The starting design is an antibody Fv that sits, mainly through its heavy chain, on a helical patch and adjoining loop of a type II toxin-antitoxin system death-on-curing family toxin from unclassified Armatimonadota. The structures are models, and every gain, loss or tie in binding is calculated rather than measured. Numbering runs sequentially along each chain.

Target: MRQPRVLSLETIISIHDGWIARKGGSLGVWEPNVLQYAHEAQFSPYYEGLFKKAANLGGRITKEHAFVDGNKRTGYSCIQRFLALNGFSFRPSFSDAYEVFRRLALGTNVPGEITYEELAQWVEANALPLLMLESYDDD

Starting design: VH: EVKLQESGGGLVQPGGSLKLSCATSGFILLFYMMYWVRQTPEKRLEWVAYINSTASIIYYPDTVKGRFTISRDNAKNTLYLQMSRLKSEDTAMYYCARLNRHKSLDYWGQGTTVTVSS VL: DIVLTQSPSSLSASLGDTITITCHASQNINDKLSWYQQKPGNIPKLLIYKASNLQTGVPSRFSGSGSGTGFTLTISSLQPEDIATYYCQQSGTYQITFGGGTKLEIK

Co-folded model of the target and the binder:
Amino acid sequence: MRQPRVLSLETIISIHDGWIARKGGSLGVWEPNVLQYAHEAQFSPYYEGLFKKAANLGGRITKEHAFVDGNKRTGYSCIQRFLALNGFSFRPSFSDAYEVFRRLALGTNVPGEITYEELAQWVEANALPLLMLESYDDD
Amino acid sequence: EVKLQESGGGLVQPGGSLKLSCATSGFILLFYMMYWVRQTPEKRLEWVAYINSTASIIYYPDTVKGRFTISRDNAKNTLYLQMSRLKSEDTAMYYCARLNRHKSLDYWGQGTTVTVSS
Amino acid sequence: DIVLTQSPSSLSASLGDTITITCHASQNINDKLSWYQQKPGNIPKLLIYKASNLQTGVPSRFSGSGSGTGFTLTISSLQPEDIATYYCQQSGTYQITFGGGTKLEIK
């Protein structure tokens, strides 16, 4: 049974703090439980497969507002970084990613929301296997 | 239950050094920005160090910069303040305090007294 | 540094009175002001955050107001347990500062 390679909580916060340094806004965790659940999604058996795990990692940070500011950028970067660790590039167009993350941030039970299942499908559709180093390690 | 507990204070001569510790429990230290704040004998409150969650951003006021060093061990849920070249004006009660999401200090430790005298 | 000027430095009032304490910031800090209570022999306790929001467990006779540079803490229906020193604190930056304190005595 192969476990995915995961981002530590410290790495997730470092990604966030890097965005605040570049783009402004306030540092700080807004909802600690959300951040903890997002981190755990990477290795939870409840989320089967890399793309569901990625969607719940970056999606929870964004949709459930893990940080004071910078949630969309952090969520997106976490998806990209997690998939890269596990052999996939994540390359949606800028306009597509902007609209997806705007709708994700609307929350739940609102017109135009994106569910975690829809997010996982979108992540899978925009993920490509990396070449030699991250090609399939299918024993 | 959130708890903060300082230790390491005491009597020291001018020019001396002390290392303060702040043991934390009831929360995940990694998620919080932290301060050391001191209260002088005149009851004035002064910040002496700030550290962000990952220790990548650290600030000191000019009065202690170069003499004090804040650090954290997130795995051990412990915050530290290394104080060097201590002066009589550093005599105070030293608190560790947690910064909440509203940028207020919502939990304070009981404090540890530092006395600098010859 | 952002200087907080707190007044008065001390205040004597009777049980049941309403009193006000002011805090002036040397520059605009929006709503980034907190109020703390320190009873004799005790550690500081957060009362008000973001200028006007009551911290959980704080009696409703405490209230805060203001924005920008001028802020007020109001205590109505003074009780014996309100004997304390009160401090304002700004977090407009991470280089936080405190007011000089207001010592409240009850006659």
């Amino acid at each position: 049974m192969r476990q995915p390679r995961v981002l530590s909580l410290e790495t997730i916060i470092s990604i966030h703090d890097g965005w605040i340094a570049r783009k402004g806004g306030s540092l700080g965790v807004w909802e600690p439980n959300v951040l903890q659940y997002a981190h755990e999604a990477q290795f939870s058996p409840y989320y089967e497969g890399l793309f569901k795990k990625a969607a719940n990692l970056g999606g929870r940070i964004t949709k459930e507002h893990a940080f004071v500011d910078g949630n969309k950028r952090t969520g997106y970067s976490c998806i990209q970084r997690f998939l890269a660790l596990n052999g996939f590039s994540f390359r949606p167009s800028f306009s597509d990613a902007y609209e997806v993350f705007r709708r994700l941030a609307l929350g739940t039970n609102v017109p135009g929301e994106i569910t975690y299942e829809e997010l996982a499908q979108w992540v899978e559709a925009n993920a490509l296997p990396l070449l030699m180093l991250e090609s399939y390690d299918d024993d | 239950e959130v708890k903060l507990q300082e230790s390491g204070g005491g009597l020291v001569q001018p020019g001396g050094s002390l290392k303060l510790s702040c043991a934390t429990s009831g929360f995940i230290l990694l998620f919080y920005m932290m301060y050391w704040v001191r209260q002088t004998p005149e009851k004035r409150l002064e910040w002496v160090a700030y550290i962000n969650s990952t220790a990548s951003i650290i600030y000191y006021p000019d009065t202690v910069k170069g003499r004090f060093t804040i650090s954290r061990d997130n795995a051990k849920n412990t915050l530290y303040l290394q104080m060097s070249r201590l002066k009589s004006e550093d005599t105070a009660m030293y608190y560790c305090a947690r910064l909440n999401r509203h940028k207020s200090l919502d939990y304070w430790g009981q404090g540890t007294t530092v006395t600098v005298s010859s | 540094d952002i200087v907080l000027t707190q007044s008065p430095s001390s205040l004597s009032a009777s049980l049941g009175d309403t009193i006000t304490i002011t805090c002036h910031a040397s520059q605009n800090i929006n709503d980034k002001l907190s109020w703390y209570q320190q009873k004799p022999g005790n550690i500081p306790k957060l009362l008000i955050y973001k200028a006007s929001n009551l911290q959980t467990g704080v009696p409703s006779r405490f209230s805060g107001s203001g924005s920008g540079t001028g802020f007020t803490l109001t205590i109505s229906s003074l009780q014996p347990e309100d004997i304390a020193t009160y401090y304002c604190q700004q977090s407009g930056t991470y280089q936080i500062t405190f007011g000089g304190g207001t010592k409240l005595e009850i006659k």

Heavy-chain L30, F31 and T54 cover a largely hydrophobic surface around target L9 and I13, and heavy-chain N52 hydrogen-bonds to target D17. Heavy-chain R101 and H102 lie against target W30, with R101 also bonding to its backbone and forming a salt bridge with target E31. Target L27 touches heavy-chain M33 and light-chain Y94, and its backbone hydrogen-bonds to Y94 and heavy-chain K103.

The first step, light-chain N30->S, leaves predicted binding essentially unchanged. Neither side chain makes lasting contact with the target, and the starting design remains the incumbent, the best so far.

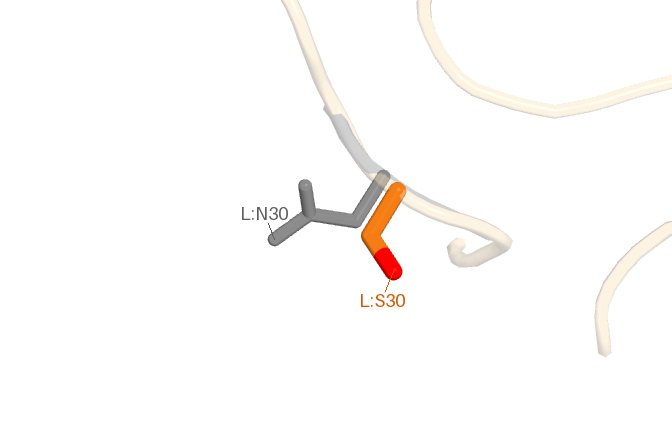
Light-chain N30->S, with no target residue near enough to draw; close-ups show old side chains in gray, new ones in orange and target residues in blue. In every panel, a dashed line is a polar contact in that particular model; the description keeps to bonds found in a majority of the models.

Heavy-chain F31->V + H102->V + K103->F is predicted to impair binding severely. The variant cannot be placed reliably on the target. In the incumbent, F31 spans target L9, I13, V29, P32, L35 and Q36, a reach valine probably cannot match, but the contacts with target W30 and L27 are also at stake.

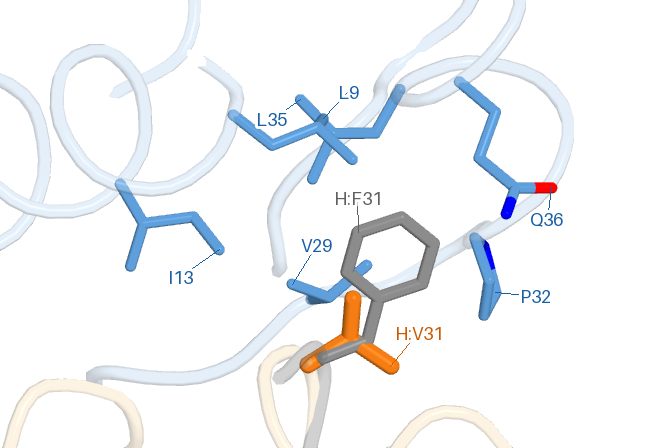
Heavy-chain F31->V beside target L9, I13, V29, P32, L35 and Q36.

With heavy-chain I28->L + L30->Q + S56->R, predicted binding is far weaker. No trustworthy pose emerges. I28 and S56 only graze the target, whereas L30 rests on target L9, E10 and I13, so a polar glutamine there is a plausible but unproven cause.

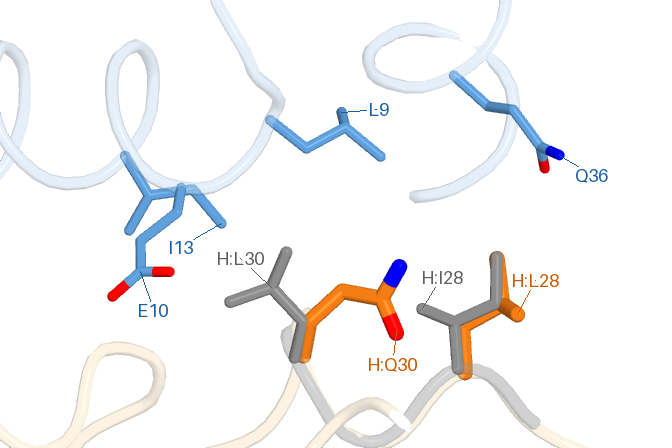
Heavy-chain L30->Q + I28->L, overlaid on the earlier pose, near target L9, E10, I13 and Q36.

Heavy-chain L30->R + N52->Y + S56->N is expected to reduce affinity sharply. The pose is again uncertain. A charge replaces the leucine on the hydrophobic surface and a bulky ring replaces the asparagine bonded to target D17; either could be disruptive.

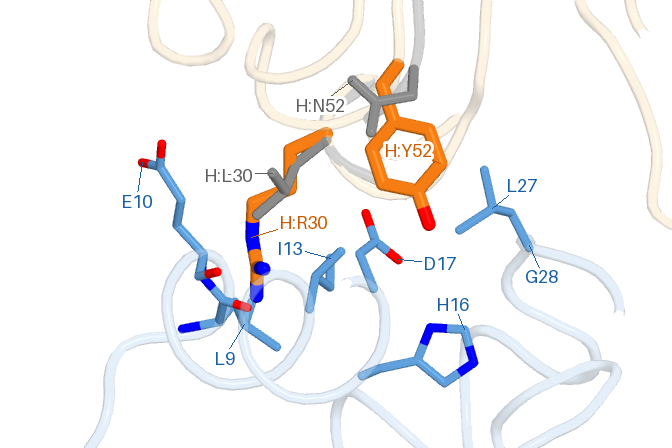
Heavy-chain N52->Y + L30->R, overlaid on the earlier pose, near target L9, E10, I13, D17 and L27.

Heavy-chain I28->R + light-chain G92->L is predicted to improve binding and becomes the incumbent. Where isoleucine merely brushes target Q36, the long, polar arginine hydrogen-bonds to it. That is the visible explanation, although L92, which like the glycine stays clear of the target, could help by shaping its loop.

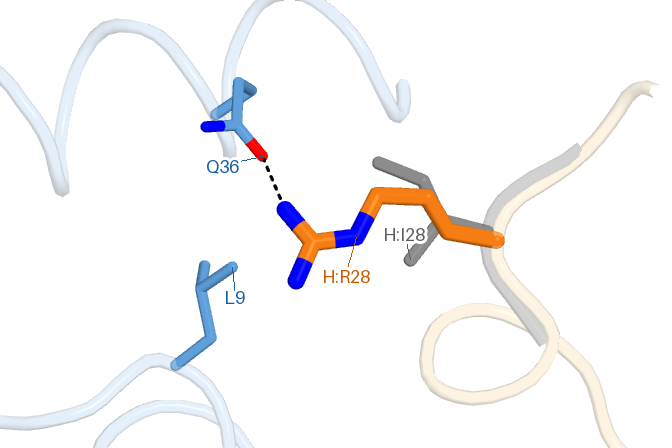
Heavy-chain I28->R with target L9 and Q36.

Predicted binding is weaker after heavy-chain F31->L. Leucine keeps target L9 and P32 and touches Q36, but gives up V29 and L35. Even with new packing between heavy-chain I57 and target L27, the smaller side chain seems a poor replacement for the broad ring, so F31 stays.

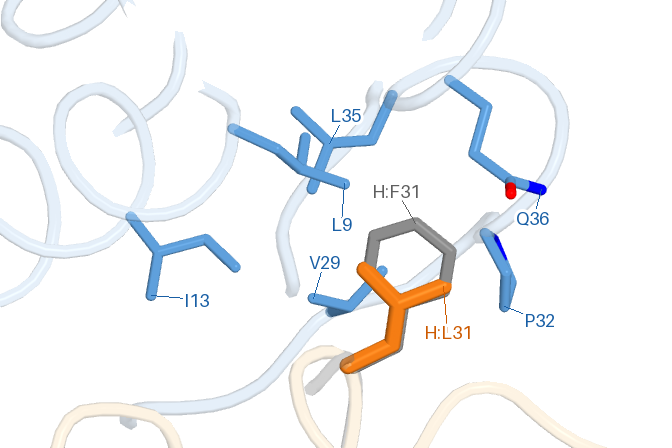
Heavy-chain F31->L among target L9, I13, V29, P32, L35 and Q36.

Heavy-chain S53->N is expected to enhance affinity and is carried forward. Serine scarcely reaches target I13, while the larger asparagine settles against it. The closer fit apparently outweighs losing both the heavy-chain F31 contact with target V29 and the light-chain Y94 hydrogen bond to the target L27 backbone.

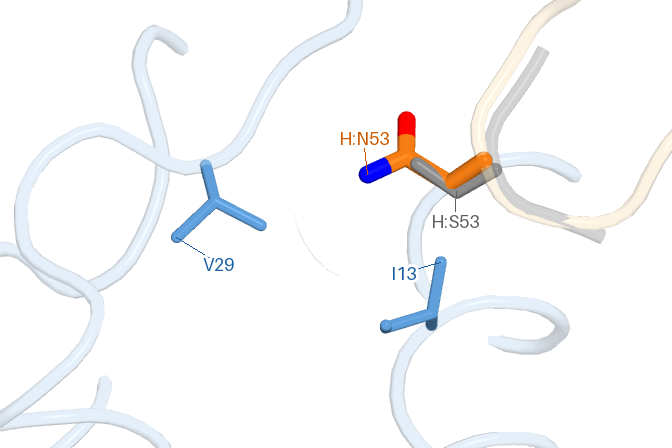
Heavy-chain S53->N with target I13 and V29.

Heavy-chain L30->V + F31->W + R101->K is predicted to impair binding greatly. The model finds no convincing placement. Each substitution preserves chemical class but changes shape, on the surface around target L9 or at target W30 and E31. Their effects cannot be separated.

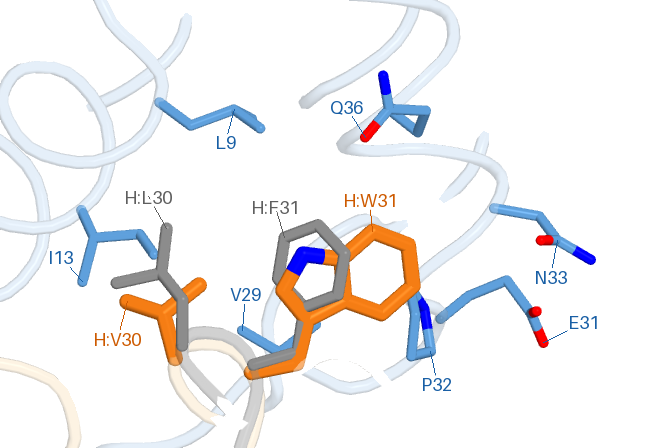
Heavy-chain F31->W + L30->V, overlaid on the earlier pose, near target L9, I13, V29, P32 and Q36.

For heavy-chain M33->E + T54->I + I57->V, predicted binding is stronger, and the incumbent takes on all three. Isoleucine extends the threonine's contact with target I13 to E10 and S14, and heavy-chain S56 gains a hydrogen bond to target D17. V57 still touches target L27, while E33 largely gives up the methionine's packing there. Better coverage of the helix is a likely reason, though no substitution is isolated.

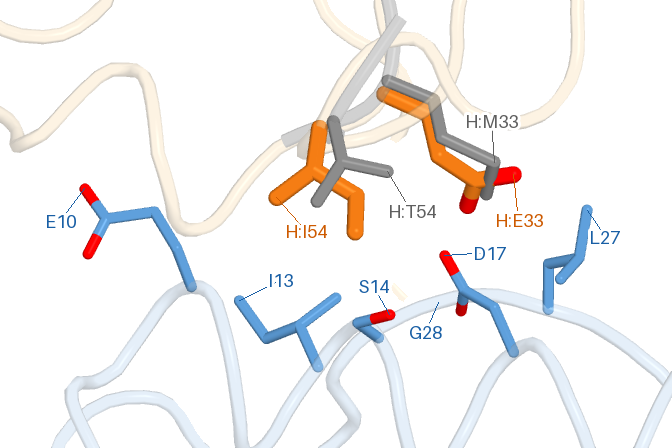
Heavy-chain T54->I + M33->E with target E10, I13, S14, D17, L27 and G28.

Heavy-chain I54->Y is expected to reduce affinity. Tyrosine keeps target E10 and I13 but loses S14, and heavy-chain L30 comes away from E10 and I13, although heavy-chain F31 regains target V29. The ring may be too bulky to share this helix with L30, and I54 is retained.

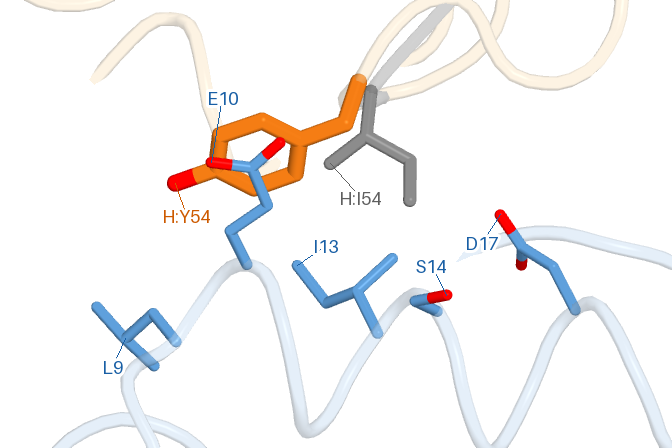
Heavy-chain I54->Y with target L9, E10, I13, S14 and D17.

Heavy-chain K103->Y is predicted to impair binding. Tyrosine preserves the hydrogen bond to the target L27 backbone and adds packing against target S26 and V68, so the contacts do not account for the result. Lysine's charge or flexibility may matter, and it stays.

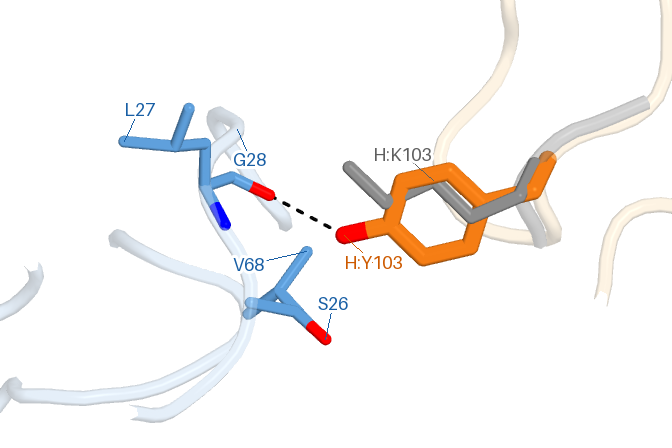
Heavy-chain K103->Y with target S26, L27, G28 and V68.

Predicted binding is much weaker with heavy-chain Y50->W + I54->V + light-chain Y94->Q. W50 now presses against target L27, but Q94 abandons that residue and the shorter V54 misses target S14. The new tryptophan contact apparently fails to compensate.

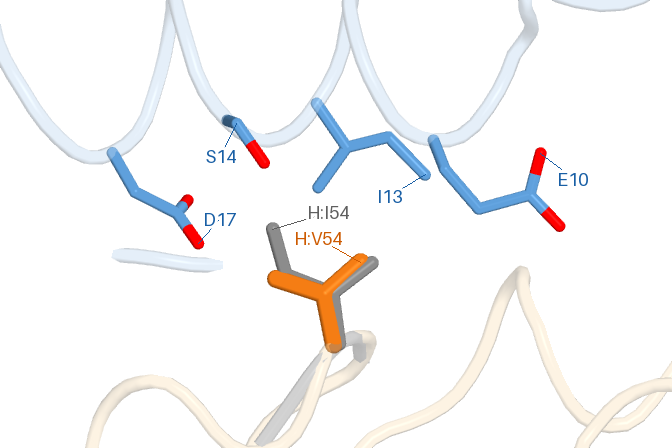
Heavy-chain I54->V with target E10, I13, S14 and D17.

Heavy-chain I54->S + S56->Y + light-chain Y94->W is expected to reduce affinity. S54 trades the isoleucine's packing for a hydrogen bond to target D17, while Y56 loses the serine's bond to D17 and instead lies against it and target G18. W94 leaves target L27. Lost hydrophobic coverage may explain the decline.

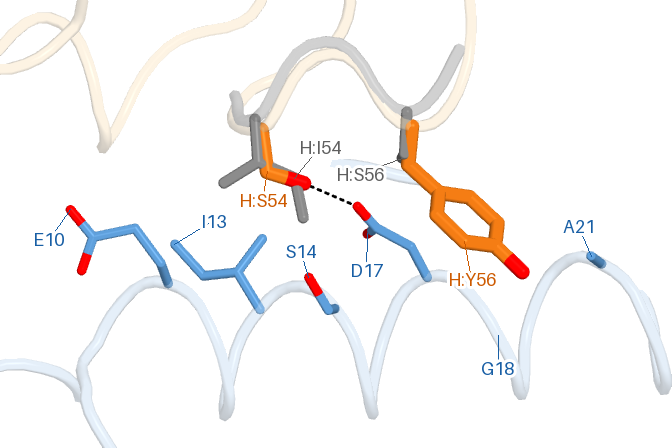
Heavy-chain I54->S + S56->Y near target E10, I13, S14, D17 and G18.

After heavy-chain I54->T + N100->D + R101->K, predicted binding is weaker. T54 keeps target I13 and bonds to D17 but releases E10 and S14. K101 still touches target W30 but, despite its charge, makes neither the backbone hydrogen bond nor the salt bridge to target E31. Position 100 stays out of contact, so the other two are the likelier causes.

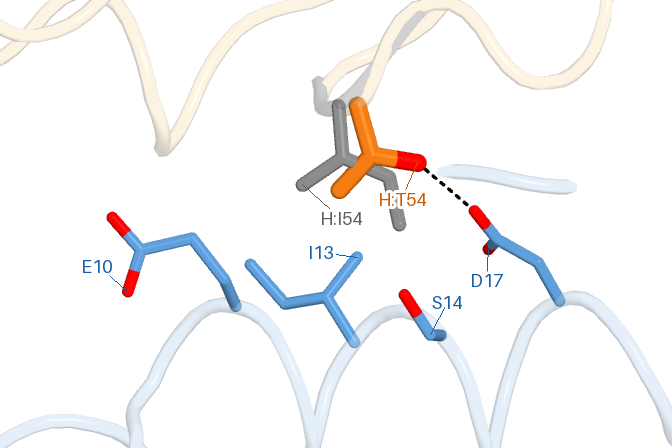
Heavy-chain I54->T with target E10, I13, S14 and D17.

Heavy-chain Y50->H + R101->S is predicted to impair binding heavily. S101 touches target W30 but lacks the arginine's hydrogen bond and salt bridge. H50 loses the tyrosine's faint contact with target L27, and light-chain Y94 also leaves L27. Both ends of this target loop appear less securely held.

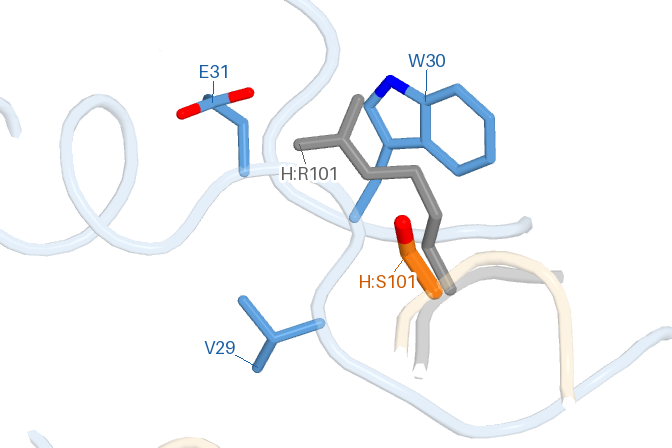
Heavy-chain R101->S with target V29, W30 and E31.

The best design overall is the last incumbent, carrying heavy-chain I28->R + M33->E + S53->N + T54->I + I57->V and light-chain G92->L. Its interface is modelled with confidence, and its predicted binding is far stronger than at the start.

Final design: VH: EVKLQESGGGLVQPGGSLKLSCATSGFRLLFYEMYWVRQTPEKRLEWVAYINNIASVIYYPDTVKGRFTISRDNAKNTLYLQMSRLKSEDTAMYYCARLNRHKSLDYWGQGTTVTVSS VL: DIVLTQSPSSLSASLGDTITITCHASQNINDKLSWYQQKPGNIPKLLIYKASNLQTGVPSRFSGSGSGTGFTLTISSLQPEDIATYYCQQSLTYQITFGGGTKLEIK

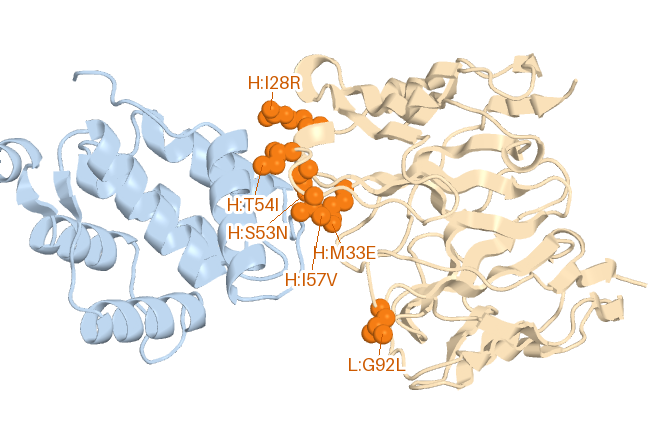
The final complex, with the target pale blue, the binder pale orange and side chains that differ from the start as orange spheres.

The predictions favor close-fitting coverage of target L9, E10, I13, S14, P32 and L35, supplied by heavy-chain L30, F31, N53 and I54. Single substitutions support phenylalanine over leucine at 31, asparagine over serine at 53 and isoleucine over tyrosine at 54. Around that patch, the favored design offers hydrogen bonds from heavy-chain N52 and S56 to target D17 and from heavy-chain R28 to target Q36.

On the target loop, the predictions favor heavy-chain R101 for W30 and E31, heavy-chain H102 against W30, heavy-chain K103 at the L27 backbone, and heavy-chain V57 and light-chain Y94 against L27. They argue against aromatic bulk at heavy-chain 54 or 103. On the weaker evidence of combined substitutions, they also discourage shrinking heavy-chain I54, making heavy-chain L30 polar, and replacing heavy-chain R101 or light-chain Y94, even with a chemically similar residue.